Nanobody changes against a Ktedonobacterales TfoX N-terminal domain-containing protein

A loop phenylalanine, just before a pair of glycines, marked the site on this TfoX N-terminal domain-containing protein. Every structure and shift in binding below was computed from modelled interfaces, and none was measured.

Target sequence: MALTEKQQQILIQVEQAAQFYPHLEITFRKMFGGGMIYNAGRPIGSLTKQGLSLKLNADDRDLLLQEPGAEPLQHDGEAPSKQYVIVPEQISAEPEQLGPWLERSVSYVLTIPVKPRKKR

Starting nanobody: QVQLVESGGGLVQAGGSLRLSCAASGSTFSTLDFGWYRQAPGKERELVAAIIREIGYKYYADSVKGRFTISRDNAKNTVYLQMNSLKPEDTAVYYCAAYDPALNTQYWGQGTQVTVSS

The two are predicted to dock like this:
């Protein structure tokens, strides 16, 4: 399943935004009809038909939800996400606007305990 | 290393139902994403259904939408494929696959045969 032209453009904006924050290690994994965005192997966002979403703490989630077009990420048959918020186009189209949100997402995810990687 | 064992396959009449199970061991189940693939004789393996744990996303191939349901039970370290309204075209070997995004590694089970008679 190929990314749409709009989804490809969003990834370009994420990459450009990340260039302002050299400590970020952003990667994208296309999988199972969607995609996930990681920083250093930890999930921070998604890219689906609904656009870009970011994993945020409660305060930042509430702040982003005040923007027109922002809403909780929600897939068919699921409750609205308590952490993932759809980033509206006025932010995702502008690397300078998007960058601080990437940083907030990464900062939040760094507060979540990391489970040890399984070893042989 | 993740080990996957499928079960629940068999012979069923058209219109019938089967529930496939995929028991996972050898890693933290809660960190994995899962997919069900199938391969019919003479055809390429195809993705049938998948679940991405982190966001609760469920994917279904068009040929099975409305008939198949993927689910997971974290307490039993098991992923299910509920297959309803089965058709002869669903006849295939069904494979469970797991993906570990932290290791960028995909794992496969040995497969279970599903045969749907007309």
């Amino acid at each position: 399943m190929a990314l749409t032209e709009k989804q490809q453009q969003i990834l370009i904006q994420v990459e450009q935004a990340a260039q302002f924050y050299p400590h970020l290690e952003i990667t994208f994994r296309k999988m199972f009809g969607g995609g996930m965005i990681y920083n250093a192997g930890r999930p921070i966002g998604s890219l689906t038909k609904q656009g870009l979403s970011l994993k945020l703490n409660a305060d930042d989630r509430d702040l982003l939800l005040q923007e027109p077009g922002a809403e909780p990420l929600q897939h068919d048959g699921e409750a609205p996400s308590k952490q993932y918020v759809i980033v509206p186009e006025q932010i995702s189209a502008e690397p300078e606007q998007l960058g601080p949100w990437l940083e907030r997402s990464v900062s939040y995810v760094l507060t979540i305990p990391v489970k040890p990687r399984k070893k042989r | 290393q993740v080990q996957l064992v499928e079960s629940g396959g068999g012979l069923v009449q058209a219109g019938g139902s089967l529930r496939l199970s995929c028991a996972a061991s050898g890693s933290t189940f809660s960190t994995l994403d899962f997919g069900w693939y199938r391969q019919a004789p003479g055809k390429e393996r195809e993705l049938v259904a998948a679940i991405i744990r982190e966001i609760g996303y469920k994917y279904y191939a068009d040929s099975v939408k409305g008939r198949f349901t993927i689910s997971r039970d974290n307490a039993k370290n098991t992923v299910y494929l509920q297959m309803n309204s089965l058709k002869p075209e669903d006849t295939a070997v069904y494979y469970c696959a797991a993906y570990d995004p932290a290791l960028n590694t995909q794992y496969w089970g040995q497969g279970t045969q599903v045969t749907v008679s007309s």

Numbering was sequential along each chain, with no antibody scheme. Each trial changed the binder from the best design so far, called the reference. At the start, binder Tyr37, Leu47, Ala50, Ile52 and Tyr59 surrounded target Phe32.

Trial 1. I52W and I55P altered CDR2, where Ile52 lay against target Met31, Phe32 and Met36, and Ile55 against target Met36, Ser46, Leu73 and Tyr84. The predicted binding verdict was unfavorable. No reliable pose emerged, so neither change could be singled out.

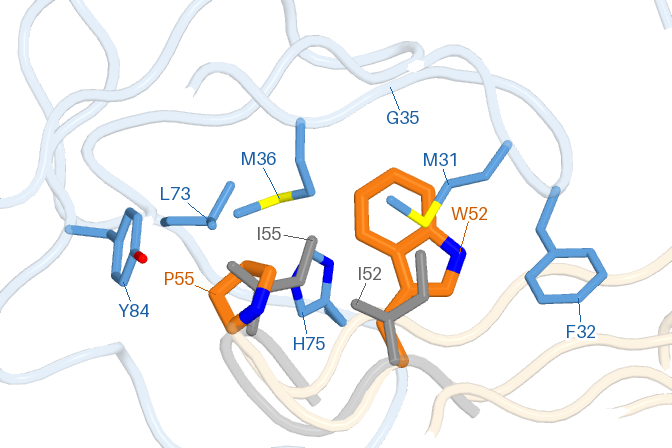
I52W and I55P near target Met31, Phe32, Met36 and Tyr84, with old side chains gray, new ones orange and target residues blue. Throughout, dashed lines are the polar contacts of just the one model drawn; the description keeps to bonds found in a majority of the models.

Trial 2. K58L replaced a CDR2 lysine that grazed target Glu78, and P101Q a CDR3 proline resting on target Tyr38. Computed binding came out tighter, and the variant became the reference. Gln101 kept the Tyr38 contact and added a backbone hydrogen bond to target Arg29, while Leu58 only brushed the target. Either change could have been responsible.

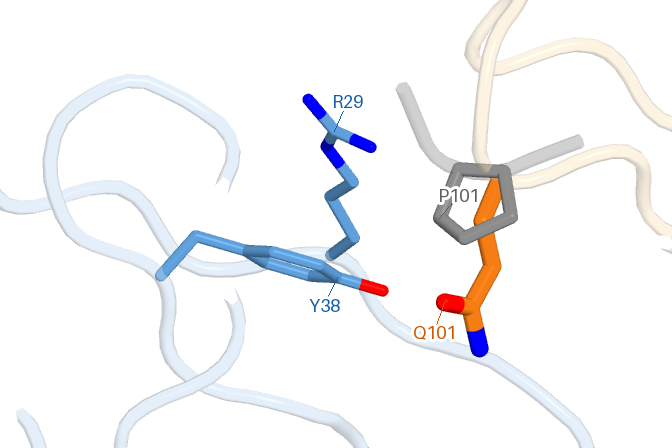
P101Q with target Arg29 and Tyr38.

Trial 3. Y59E replaced a CDR2 tyrosine now without a stable contact, and Y99H a CDR3 tyrosine lying on target Met31 and Phe32. The variant was predicted to bind far more strongly and became the reference. His99 kept both contacts, Glu59 met target Lys49, and binder Asp62 formed a salt bridge with that lysine. Acidic groups near Lys49 plausibly helped, though neither change was isolated.

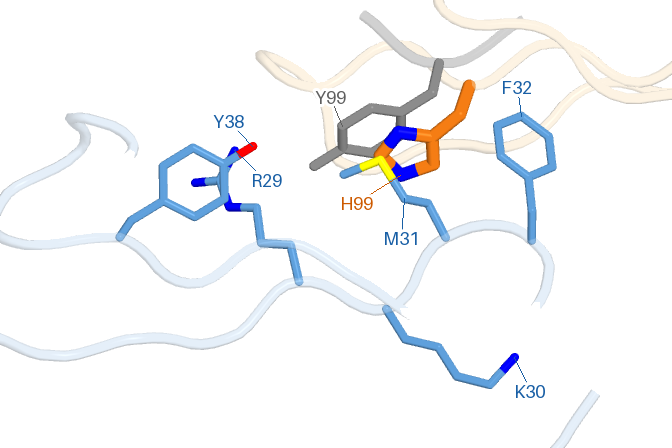
Y99H with target Arg29, Met31, Phe32 and Tyr38.

Trial 4. D33W enlarged a CDR1 aspartate that skimmed target Met31 and Phe32. I55P replaced the isoleucine on target Met36, Ser46, Leu73 and Tyr84, whose backbone now hydrogen-bonded to target His75. Swapped into the reference, the pair severely impaired predicted binding. No dependable pose remained; tryptophan's bulk or proline's rigidity might have been the cause.

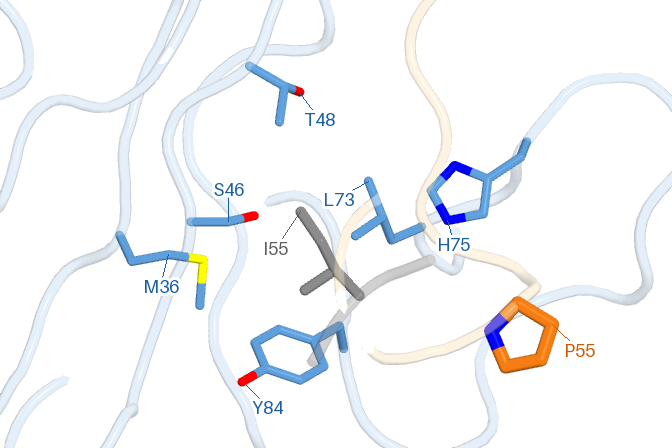
I55P, laid onto the earlier pose, near target Met36, Leu73, His75 and Tyr84.

Trial 5. I55R put a charge on the same Met36 and Leu73 patch of the target, and E59P removed the glutamate touching target Lys49. They left the modelled hold much looser. The binder could not be placed with confidence. Arginine probably suited the largely nonpolar patch poorly, but proline could also have distorted CDR2.

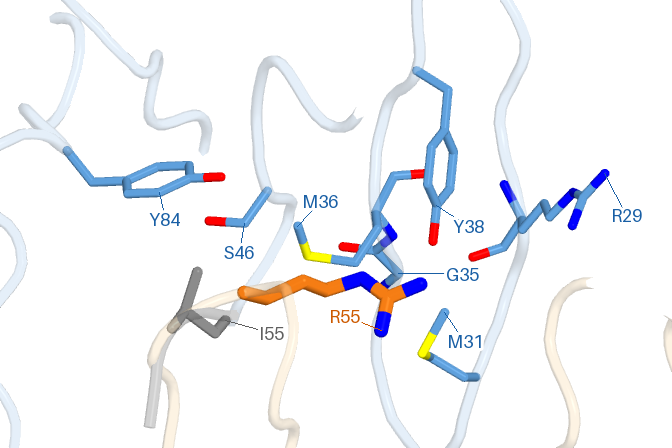
I55R, laid onto the earlier pose, near target Met36, Ser46 and Tyr84.

Trial 6. I55L reshaped the side chain on that patch, and Y57D removed a CDR2 tyrosine that leaned on target His75 and hydrogen-bonded to the backbone of target Asp76. The model returned greatly impaired binding, with no trustworthy pose. Losing the ring and placing an acid near target Asp76 might have sufficed, so leucine's role stayed unclear.

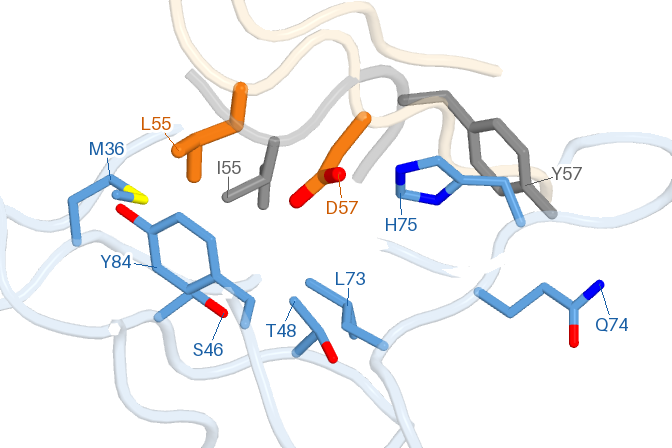
I55L and Y57D, laid onto the earlier pose, near target Met36, Leu73 and His75.

Trial 7. I55V shortened the isoleucine on that patch, and L58V the leucine now touching target Phe32 and Thr48. The computed verdict was strongly unfavorable. The pose was again uncertain. The smaller side chains may have left gaps at either position.

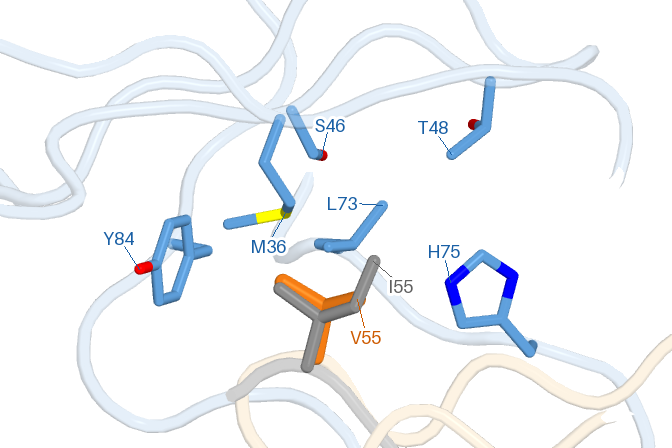
I55V with target Met36, Ser46, Leu73 and Tyr84.

Trial 8. E59Y restored tyrosine in place of the glutamate against target Lys49, and Q106Y replaced a CDR3 glutamine at the fringe of target Phe32. Computed binding was far weaker. Tyr59 still touched Lys49 and Tyr106 reached Phe32, but binder Asp62 lost its salt bridge and binder Lys65 approached Lys49. Poorer charge pairing was a likely contributor.

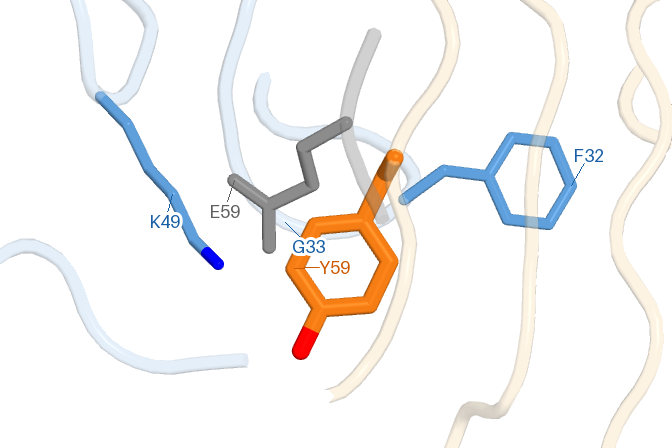
E59Y with target Phe32, Gly33 and Lys49.

Trial 9. D33L and, at the base of CDR3, A97F enlarged residues that only grazed target Phe32, with Asp33 also skimming target Met31. The variant was predicted to be a much weaker binder. Leu33 reached Phe32 and Phe97 found no lasting partner, while the pose shifted and binder Tyr37 and Leu47 lost Phe32. The added bulk probably crowded the pocket around that ring.

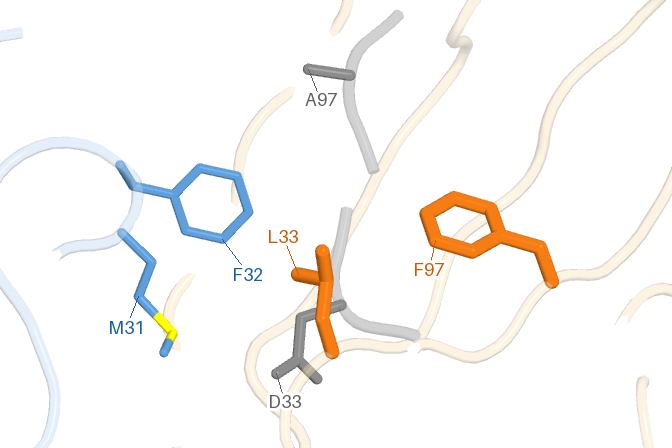
D33L and A97F with target Met31 and Phe32.

Trial 10. I55P alone replaced the isoleucine on target Met36, Ser46, Leu73 and Tyr84. Introduced into the reference, it sharply impaired modelled binding. Proline touched the same patch, but the backbone hydrogen bonds from binder positions 55 and 57 to target His75 were gone. Its rigid ring and missing amide hydrogen probably disturbed the loop.

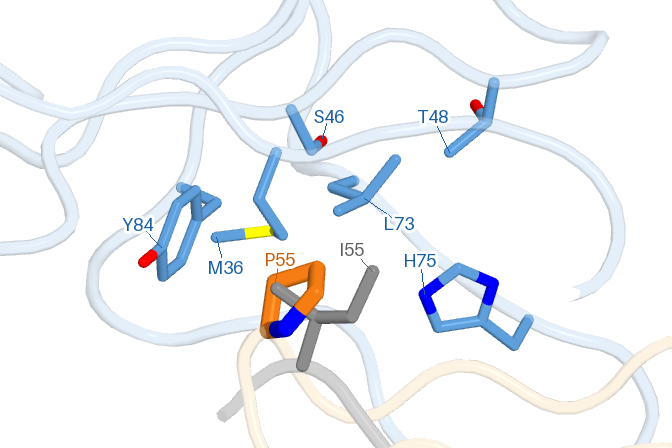
I55P with target Met36, Leu73, His75 and Tyr84.

Trial 11. L58K put lysine back in place of the leucine on target Phe32 and Thr48. It left the predicted hold looser. Lys58 made no persistent contact, and binder Ile52 lost Phe32. This suggested that leucine's nonpolar packing had been useful.

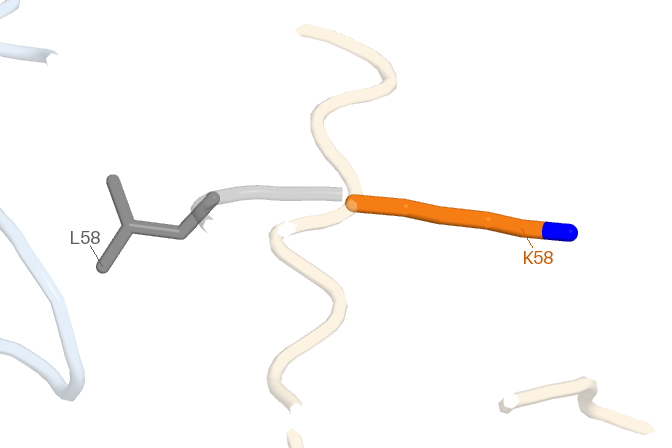
L58K, with the old binder laid onto the new pose and no target residue close enough to draw.

Trial 12. L58I exchanged that leucine on target Phe32 and Thr48 for its isomer. The model reported impaired binding. Ile58 lay against target His75 and Glu78 instead, so side-chain shape seemed to matter as well as hydrophobicity.

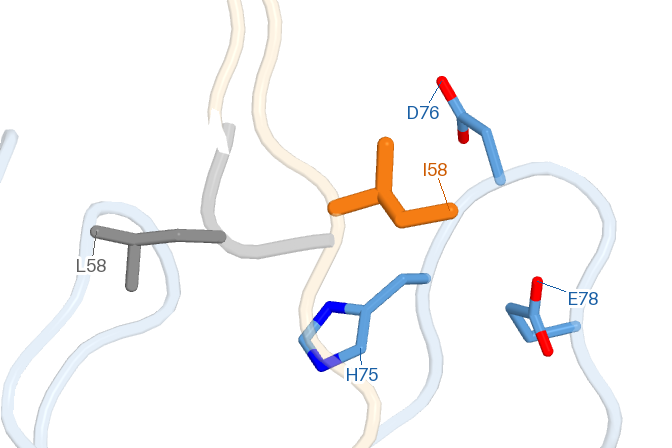
L58I, with the old binder laid onto the new pose, near target His75, Asp76 and Glu78.

Trial 13. I52W alone enlarged the isoleucine touching target Met31 and Phe32. The predicted verdict was strongly favorable, and the variant became the reference. Trp52 kept those contacts and spread over target Gly34, Gly35, Met36 and Thr48. Binder Glu59 traded target Lys49 for a hydrogen bond to the target Gly33 backbone, and binder Leu58 left Thr48. The glycines likely left room for the flat indole. In hindsight, I55P was the probable liability in trial 1.

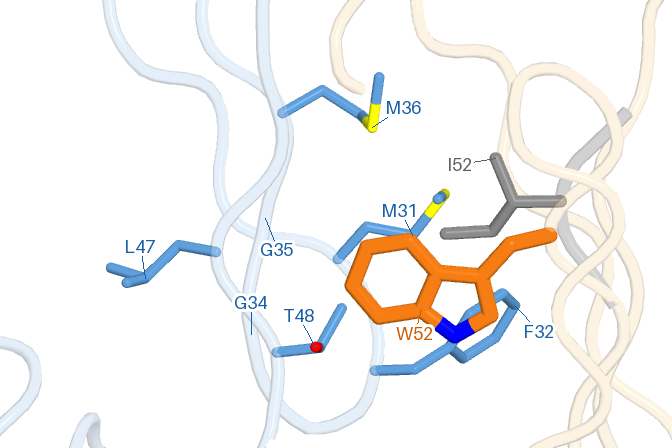
I52W with target Met31, Phe32, Gly34, Gly35, Met36 and Thr48.

Trial 14. W52I removed the indole from the target's glycine-rich stretch, and G56S replaced a CDR2 glycine that brushed target His75. Computed binding was much weaker. Ile52 reached only target Met31 and Phe32, binder Glu59 lost its bond to target Gly33, and Ser56 made only glancing contacts. The lost indole packing was the likelier cause.

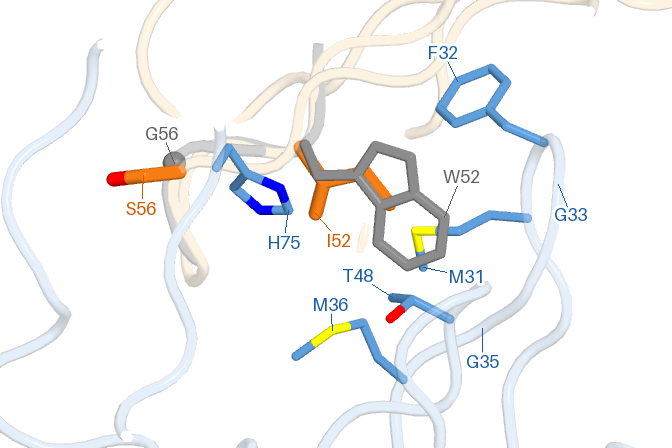
W52I and G56S with target Met31, Phe32, Gly35 and His75.

Trial 15. W52I again removed the indole, now with Q101P, replacing a glutamine that touched target Met31 and hydrogen-bonded to target Tyr38 and Arg29. The variant was modelled as a far weaker binder. Ile52 missed target Gly34, Gly35 and Thr48, and Pro101 kept only the backbone bond to Arg29. Either loss could have contributed.

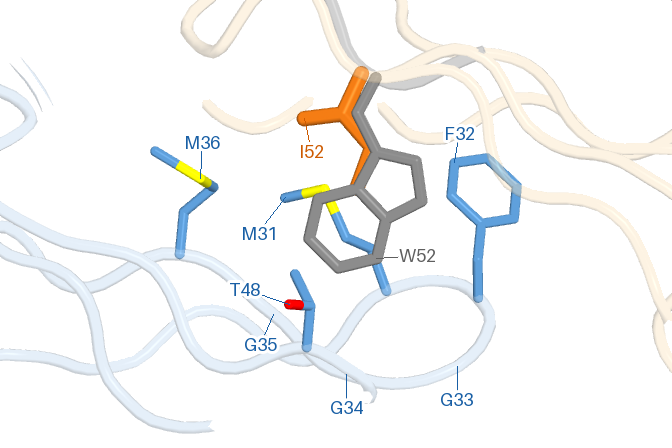
W52I with target Met31, Phe32, Gly34, Gly35 and Thr48.

Trial 16. G56S and Q101P together replaced the glycine near target His75 and the glutamine on target Arg29, Met31 and Tyr38. Swapped in, they left predicted binding about the same, and the reference was kept. Ser56 gained a backbone hydrogen bond to His75, while Pro101 held only Arg29. Unless their effects cancelled, this pointed to W52I as the main cost in the previous two trials.

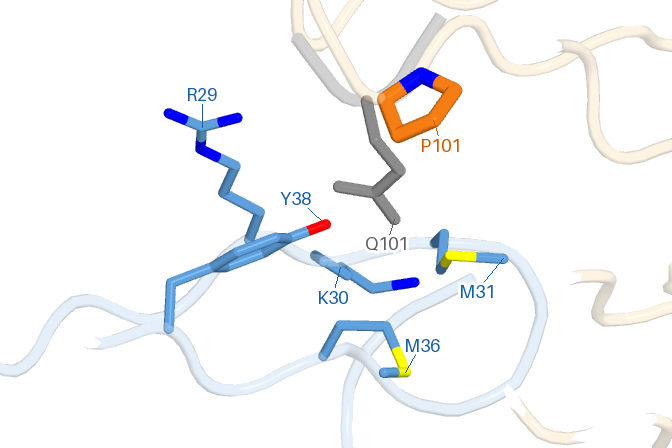
Q101P with target Arg29, Met31 and Tyr38.

Trial 17. W52A stripped the indole from the target's Met31 to Met36 stretch, and D100N neutralized a CDR3 aspartate with no regular contact. They left the computed hold far looser. No credible pose was found, probably because alanine could not fill the space tryptophan had occupied, although D100N was not tested alone.

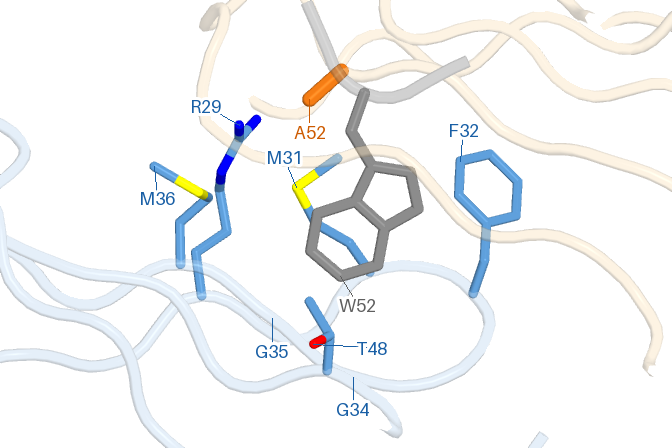
W52A with target Met31, Phe32, Gly34, Gly35 and Met36.

The best design came from trial 13 and carried I52W, K58L, Y59E, Y99H and P101Q. It had a confidently modelled interface and was predicted to bind far better than the start.

Final nanobody: QVQLVESGGGLVQAGGSLRLSCAASGSTFSTLDFGWYRQAPGKERELVAAIWREIGYLEYADSVKGRFTISRDNAKNTVYLQMNSLKPEDTAVYYCAAHDQALNTQYWGQGTQVTVSS

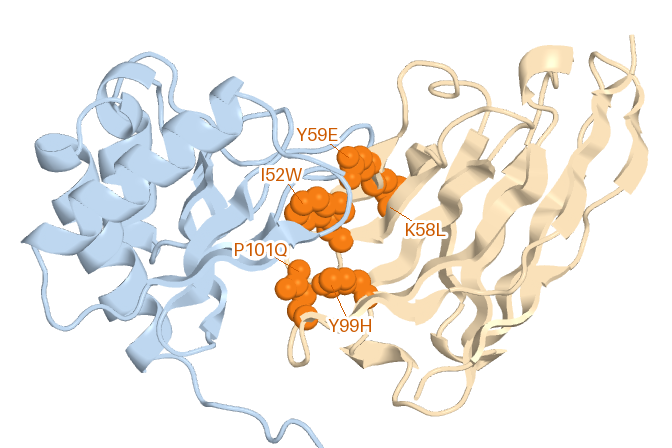
The whole final complex, with the target pale blue, the binder pale orange and side chains that differ from the start as orange spheres.

The predictions favored a binder that cradled target Phe32 with Tyr37, Leu47 and Ala50 and laid a broad aromatic, Trp52, across the neighboring glycines. They favored keeping binder Ile55 on the target's Met36, Leu73 and Tyr84 patch, although only proline was tested there alone. Binder Glu54, paired with target Lys55, was never varied, and binder Tyr57, on target His75, was replaced only alongside another change.

At binder position 58, leucine outperformed lysine and isoleucine before Trp52 was added. Binder Glu59 and Asp62 suited the region around target Gly33 and Lys49, though the gain from Y59E was shared with Y99H. Binder positions 56 and 101 appeared more tolerant. The predictions argued against proline at 55, smaller side chains at 52 and, less certainly, extra bulk at 33 and 97 beside target Phe32.